# Pairing backbones and covering side chains on a DUF4176 protein

The site on this DUF4176 domain-containing protein from Lactobacillales poses a mixed chemical problem. Its strands, loops and helices present aromatic and aliphatic side chains among charges and exposed backbone groups, so a binder must cover greasy surface without stranding polar atoms. Every structure and binding outcome here is computed, not measured.

Target sequence: MMKLLPIGTIIILENGTQELMITARYPLYDNEGEIGYFDYAGCLYPQGMTSEENYFFNQEDIKKVIFTGYESLEEIELRKNILEQIQTTSYKKINIKEALD

Starting 85-residue minibinder: GIKPKLSLLIWQQGDDIVLRAFMKGRVVTASFPATSRDIDKIAEIIRDKVSKVNLSEKDKKRMFKFMLDVAKDVVARGGKPIANN

This is the structural model for those sequences.
Amino acid sequence: MMKLLPIGTIIILENGTQELMITARYPLYDNEGEIGYFDYAGCLYPQGMTSEENYFFNQEDIKKVIFTGYESLEEIELRKNILEQIQTTSYKKINIKEALD
Amino acid sequence: GIKPKLSLLIWQQGDDIVLRAFMKGRVVTASFPATSRDIDKIAEIIRDKVSKVNLSEKDKKRMFKFMLDVAKDVVARGGKPIANN
């Protein structure tokens, strides 16, 4: 079972040193007309949302979790609902290597 | 991580479904009631928002199609989005 990280979690990616803060789960991506998703979107930490651009990545791309976001009851329930919804999607999960090709 | 050329965030805000699409540094946001089942009305809402963004006509058509396809999926799922901001 995949464990979904809460909003506000700070991570470092396998091939980077910059800290990113998770701002969305299961963002959608238009891959030349085919809709797919990634596990997370994140912004640069501590700069925040200074531009319109987000970094998309998956659980397997995370090297280290620096800080786990705040898990209120509402956040926990939201993640549960999101995980239930993703199980029935027809959209395909996109990995970074496929997206770069 | 990657920086996508065309992406979308979706969430429920109160009783509304909110779609926010990103392309070439431009942002378009459209919302419709979670109970809405009228695809033609939803399409008009999305088209109105997309028509105002500073993008080429080709890019607007692409963004419109993406947003509408996601909206159709939401309606098919009973107004419950799969992604969340």
């Amino acid at each position: 079972m995949m464990k979904l990280l809460p909003i506000g979690t700070i991570i470092i990616l396998e091939n980077g040193t910059q800290e990113l803060m998770i701002t969305a789960r299961y963002p959608l991506y238009d891959n030349e007309g085919e809709i797919g998703y990634f596990d997370y979107a994140g912004c640069l930490y501590p700069q925040g949302m200074t531009s319109e651009e987000n970094y998309f990545f998956n659980q397997e791309d995370i090297k280290k979790v620096i800080f786990t976001g705040y898990e209120s009851l509402e956040e926990i329930e939201l993640r549960k609902n999101i995980l239930e919804q993703i199980q029935t999607t027809s959209y395909k999960k996109i990995n970074i290597k496929e997206a770069l090709d | 991580g990657i920086k996508p050329k065309l992406s979308l965030l979706i969430w429920q805000q109160g009783d509304d479904i909110v779609l926010r699409a990103f392309m070439k540094g431009r942002v378009v946001t459209a919302s419709f009631p979670a109970t809405s089942r009228d695809i033609d009305k939803i399409a008009e809402i999305i088209r109105d928002k997309v028509s105002k963004v500073n993008l080429s006509e080709k890019d607007k058509k692409r963004m419109f199609k993406f947003m509408l396809d996601v909206a159709k999926d939401v309606v098919a799922r009973g107004g419950k989005p799969i992604a969340n901001n």

Each round mutates the current lead, which is replaced only when the calculation prefers the variant. All mutations are in the binder.

## Round 1

L9→Y changes a first-strand leucine lying against target A24 and P27, while R77→Y replaces a second-helix arginine that hydrogen-bonds to target Q85 and T88. The pair is predicted to boost binding and is carried forward.

Y9 keeps the leucine's contacts and reaches target A41 and F56, whereas Y77 merely grazes target S90. The larger ring at position 9 probably covers enough hydrophobic surface to outweigh the lost hydrogen bonds.

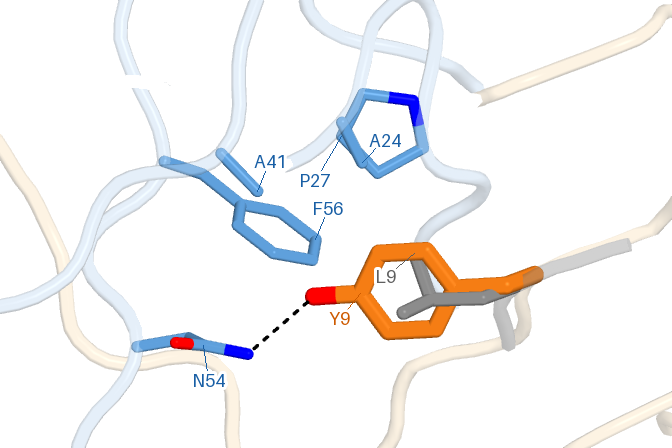
L9→Y beside target A24, P27, A41 and F56, with the old side chain gray, the new one orange and target residues blue. Only one of the repeated predictions is pictured each time, with dashes for its possible hydrogen bonds; the text counts only contacts that most of the models share.

## Round 2

Next come K3→F and L8→I. Loop residue K3 rests on target Y55, and strand residue L8 meets target L28 through both packing and a backbone hydrogen bond. The calculation strongly disfavors the variant. It yields no reliable bound structure, so contacts cannot tell us why.

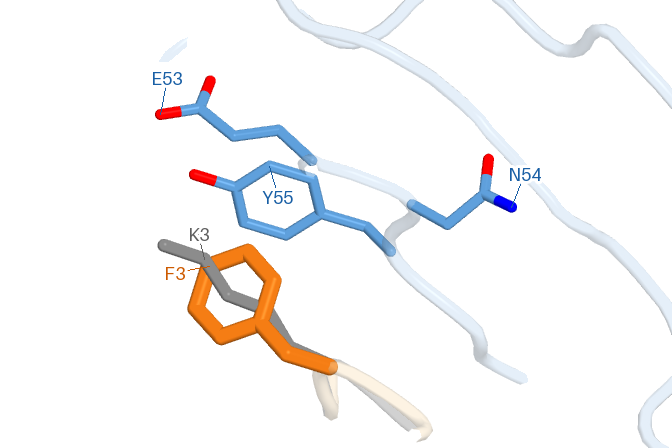
K3→F near target E53, N54 and Y55.

## Round 3

S7→D alters a strand serine touching target F56, and F66→L replaces a helix ring spanning target L28, Y29, D30 and I35. Together they are expected to reduce affinity sharply.

D7 still touches F56, but L66 retains only D30 and I35, and binder R62 loses its salt bridge to D30. Leucine may be too small for this patch, though the aspartate could also contribute.

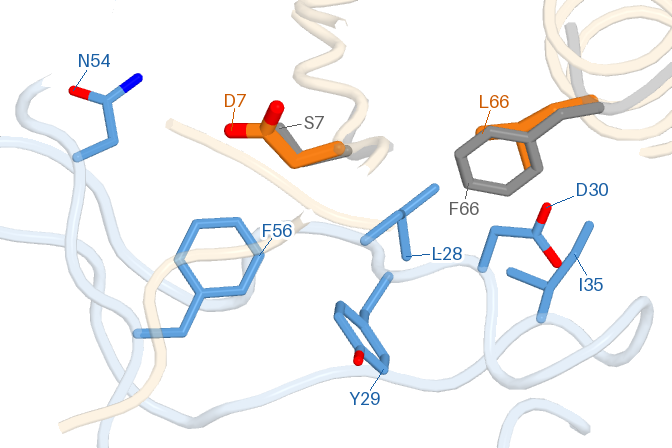
F66→L and S7→D with target L28, Y29, D30, I35 and F56.

## Round 4

Y9→L removes the ring covering target A24, P27, A41 and F56. N84→D changes a loop asparagine that leans on target Y26 and hydrogen-bonds to its backbone. The combination is computed to be unfavorable.

L9 gives up A41 and F56, while D84 trades Y26 for target I82 and a salt bridge with target R25. That charge pair apparently cannot repay the losses.

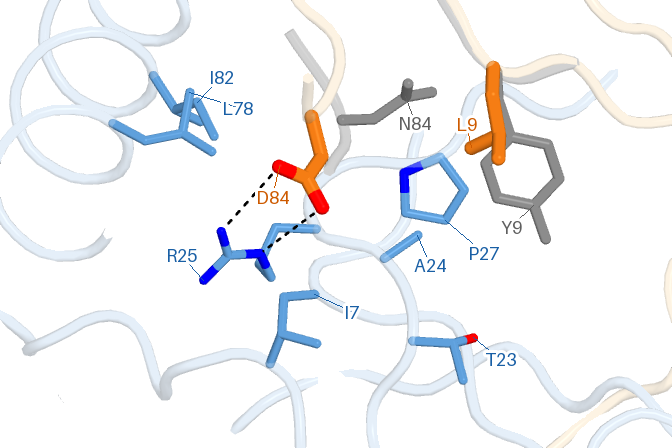
N84→D and Y9→L among target A24, R25, P27 and I82.

## Round 5

L6→H, L8→F and N85→Q change residues whose backbones pair with target D30, L28 and R25, respectively. Binding is predicted to diminish greatly. The binder cannot be placed with confidence, leaving the cause unresolved.

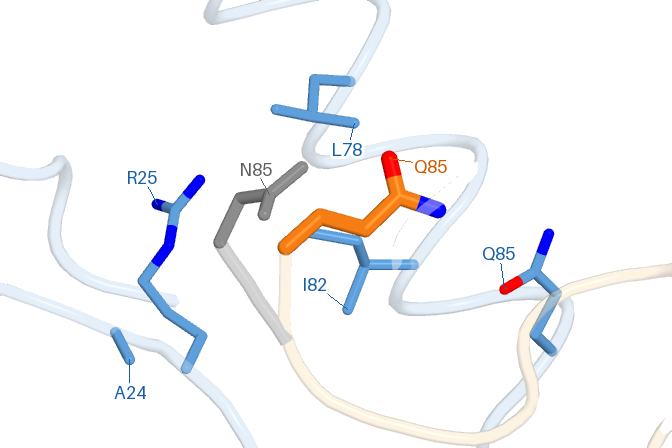
N85→Q near target R25, L78 and I82.

## Round 6

This round combines I10→V, Y77→R and N84→S. Strand residue I10 brushes target L28, Y77 brushes target S90, and N84 contacts and hydrogen-bonds to target Y26. The calculation favors the set, which becomes the current lead.

R77 regains a hydrogen bond to target T88, S84 keeps the bond to Y26's backbone, and V10 remains peripheral. The restored arginine is a plausible contributor, but its effect is not isolated.

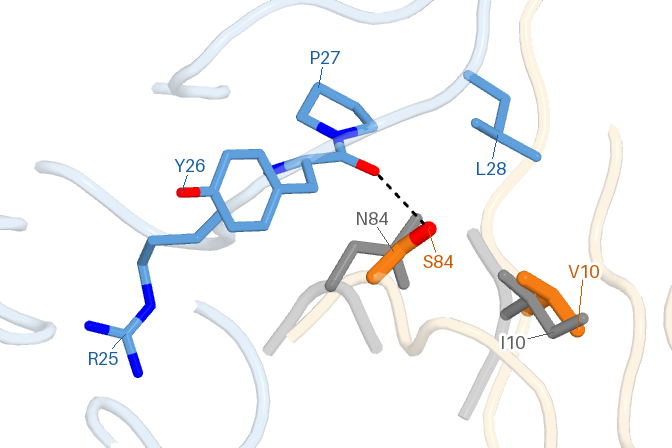
N84→S and I10→V beside target Y26, P27 and L28.

## Round 7

L8→E puts a carboxylate where leucine lies against target L28, and R77→P replaces the arginine bonded to target T88. The result is computed to be highly unfavorable.

E8 keeps the backbone bond but loses the packing, and P77 makes no lasting target contact. Proline, lacking an amide hydrogen, may also disturb the binder's helix.

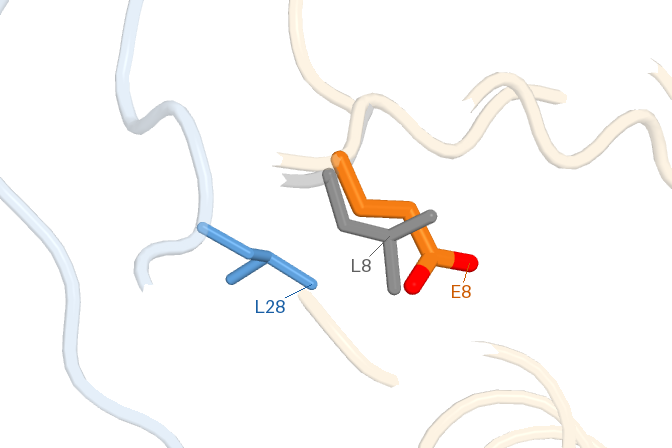
L8→E next to target L28.

## Round 8

K3→L changes the lysine against target Y55, while F22→A trims a second-strand ring with no consistent target partner. A large reduction in affinity is expected.

L3 touches target N54 and Y55, and A22 skims target E52, but binder N85 lets go of target R25 and L78. Removing the ring may loosen the binder's fold, and losing lysine's charge near target E53 could also hurt.

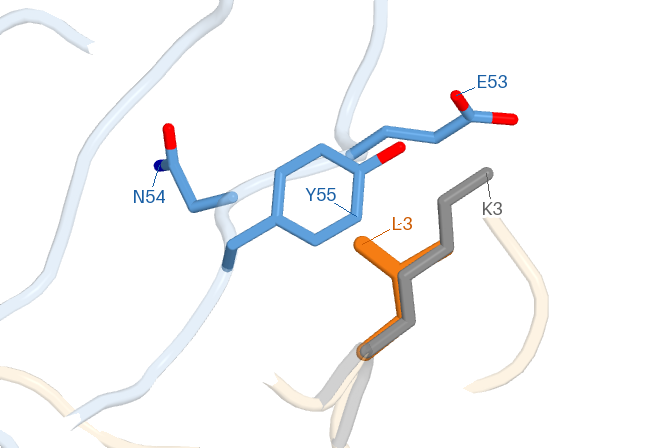
K3→L alongside target E53, N54 and Y55.

## Round 9

S7→E lengthens the residue against target F56, and F32→Y adds a hydroxyl to a third-strand ring without steady target contact. The pair is expected to enhance affinity, and both mutations join the current lead.

E7 still touches F56 and now hydrogen-bonds to target N54, while Y32 stays off the interface. Binder I82 gains target L28 and Y91, although binder L6 releases target D30. Glutamate's reach may explain a bond that neither serine nor aspartate makes, but Y32 could help indirectly.

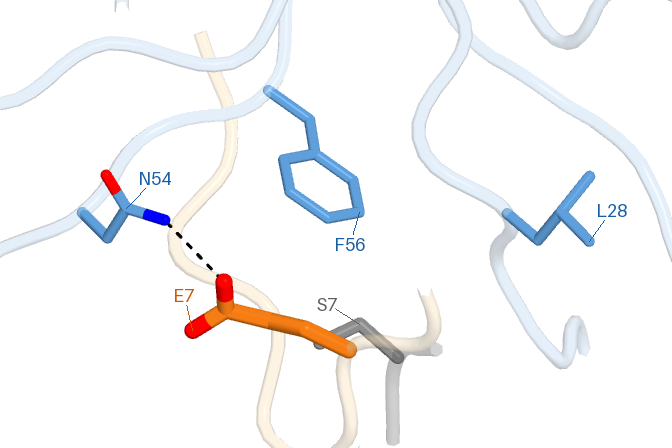
S7→E with target L28, N54 and F56.

## Round 10

R62→A replaces the helix arginine salt-bridged to target D30, and S84→M replaces the serine bonded to target Y26's backbone. The variant is strongly disfavored by the calculation.

Both interactions vanish, as does binder N85's backbone pairing with target R25. M84 settles against target I82, apparently a poor exchange for those polar contacts.

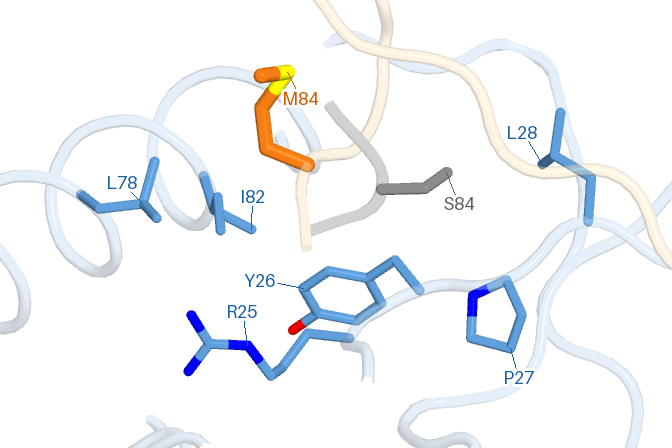
S84→M among target R25, Y26, L78 and I82.

## Round 11

The mutations are I2→L, V70→I and R77→K. Loop residue I2 nestles among target Y29, F38, F56, I96 and A99. On the helix, V70 touches target L28, and R77 bonds to target Q85 and T88. These conservative swaps are predicted to diminish binding substantially.

I70 adds target I35 and Y91, but L2 loses packing with F56 and I96, and K77 loses the hydrogen bonds. Isoleucine's branching and arginine's multiple donors may matter more than general chemical class.

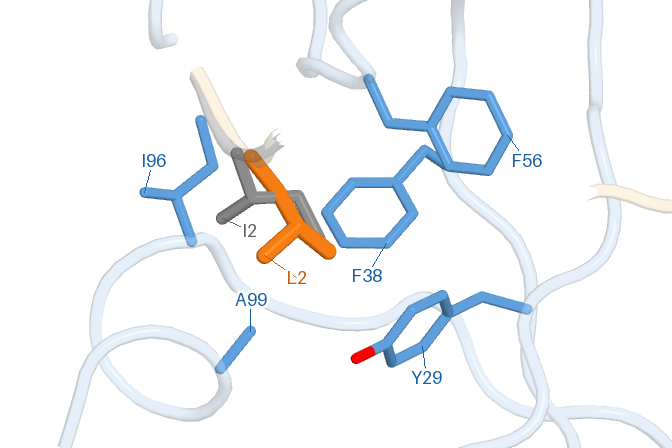
I2→L amid target Y29, F38, F56, I96 and A99.

## Round 12

E7→S and Y9→L revert residues that both contact target N54 and F56, while I82→L alters a binder loop residue against target L28, I86, T89 and Y91. Affinity is expected to fall steeply.

The hydrogen bonds to N54 disappear, L9 loses target A41 and F56, and binder L82 exchanges L28 for target Q85. As in round 4, leucine seems too small at position 9, though the other mutations may share responsibility.

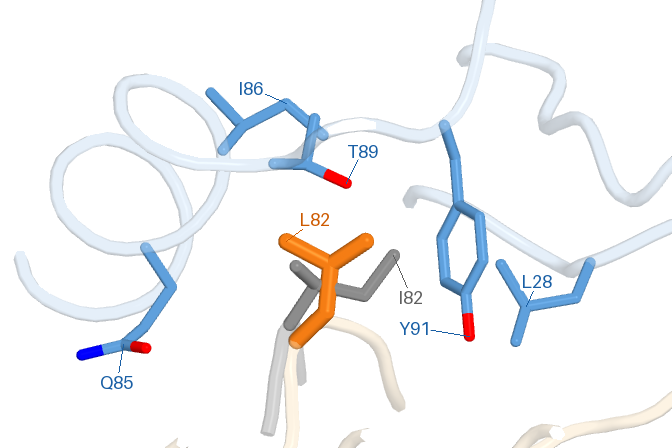
Binder I82→L with target L28, Q85, I86, T89 and Y91.

## Round 13

L8→I and V70→I both adjoin target L28, which pairs with L8's backbone and touches V70's side chain. The calculation weighs heavily against them.

Both contacts survive, while binder S84 loses its bond to target Y26 and binder D73 gains one to target Y91. These modest shifts do not explain so large a penalty.

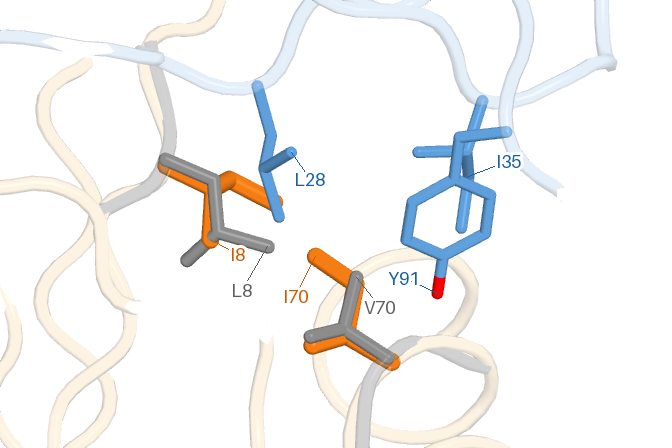
V70→I and L8→I near target L28, I35 and Y91.

## Round 14

P4→R and K5→T change the N-terminal loop, where P4 sits against target Y29 and F56 and K5 grazes target D101. The pair is computed to be very unfavorable.

T5 hydrogen-bonds to Y29, but R4 finds no stable partner, and binder I2 loses its backbone bond to F56. Proline probably supplies both a nonpolar surface and the rigidity that aligns this loop.

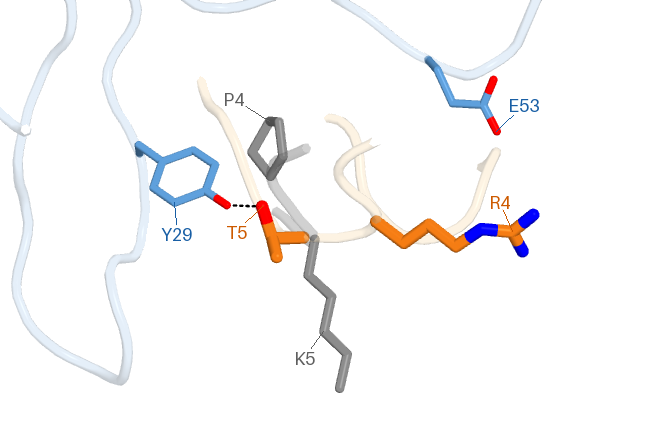
P4→R and K5→T near target Y29 and E53, with the old binder superimposed on the new pose.

## Round 15

L6→Q and V10→I affect lightly engaged residues: both brush target L28, and L6 also brushes target Y29. The mutations are predicted to diminish binding.

Both new side chains remain marginal, but binder R62's salt bridge to target D30 disappears. Q6 now grazes D30 and might disturb that pairing.

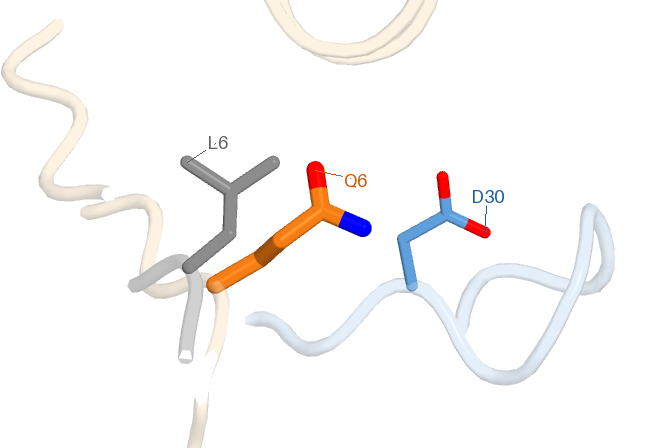
L6→Q beside target D30.

## Round 16

L8→I returns, now with D69→S. L8 pairs with target L28's backbone, and helix residue D69 skims target I35 and Y91. The expected loss of affinity is large.

I8 keeps the bond and adds packing against L28, while S69 stays peripheral, so the contacts offer no explanation. Every variant containing I8 has fared badly, which casts suspicion on it without isolating it.

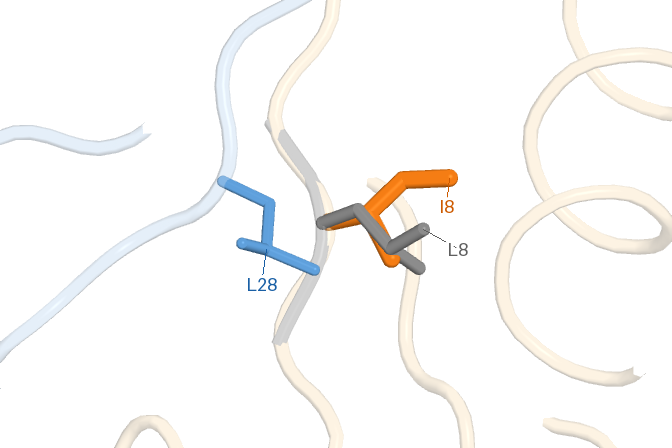
L8→I next to target L28.

## Round 17

R62→Q neutralizes the partner of target D30, and D73→W enlarges a helix residue resting on target Y91. The calculation disfavors this by a wide margin.

W73 contacts target T89 and Y91 and bonds to target S90, but the salt bridge is gone, and binder I82 loses target L28 and Y91. Tryptophan may be displacing that loop, compounding the lost charge pair.

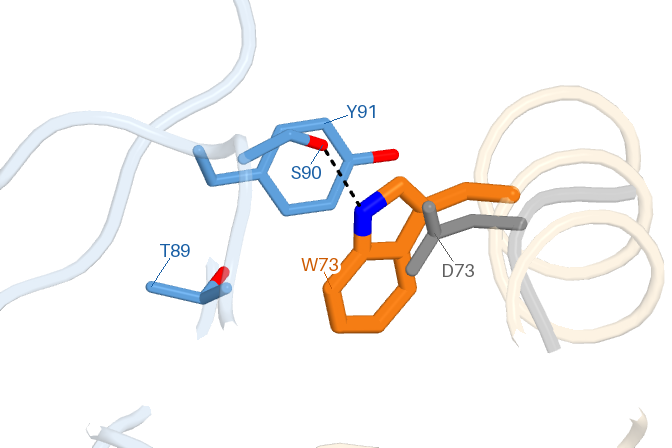
D73→W with target T89, S90 and Y91.

## The resulting design

The best design comes from round 9 and carries S7→E, L9→Y, I10→V, F32→Y and N84→S. It is strongly favored over the start by the calculation, and its interface is confidently predicted.

Final sequence: GIKPKLELYVWQQGDDIVLRAFMKGRVVTASYPATSRDIDKIAEIIRDKVSKVNLSEKDKKRMFKFMLDVAKDVVARGGKPIASN

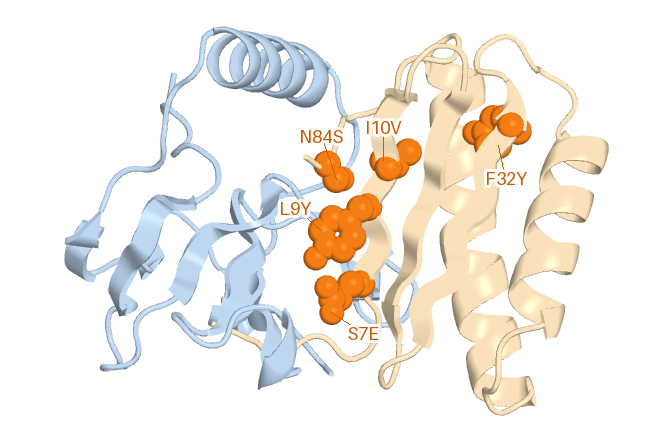
The final complex, with the target pale blue, the binder pale orange and side chains that differ from the start as orange spheres.

## What this target wants

Because the mutations came in groups, individual preferences are inferences. On the binder's first strand, the predictions favor tyrosine at 9, covering target A24, P27, A41 and F56, and glutamate at 7, reaching target N54. Binder I2 and P4 fit against target Y29 and F56, while binder F66, V70 and I82 supply nonpolar cover around target L28.

The preferred polar anchors are binder R62 against target D30, binder R77 against target Q85 and T88, and a small hydrogen-bonding side chain at 84 for target Y26's backbone. Binder K3 meets target E53, and binder I2, L8 and N85 pair with the target's backbone.

The predictions argue against replacing L8 or P4, shrinking the rings at 9 and 66, or trading polar anchors for hydrophobic bulk. Even swaps between leucine and isoleucine deserve caution here.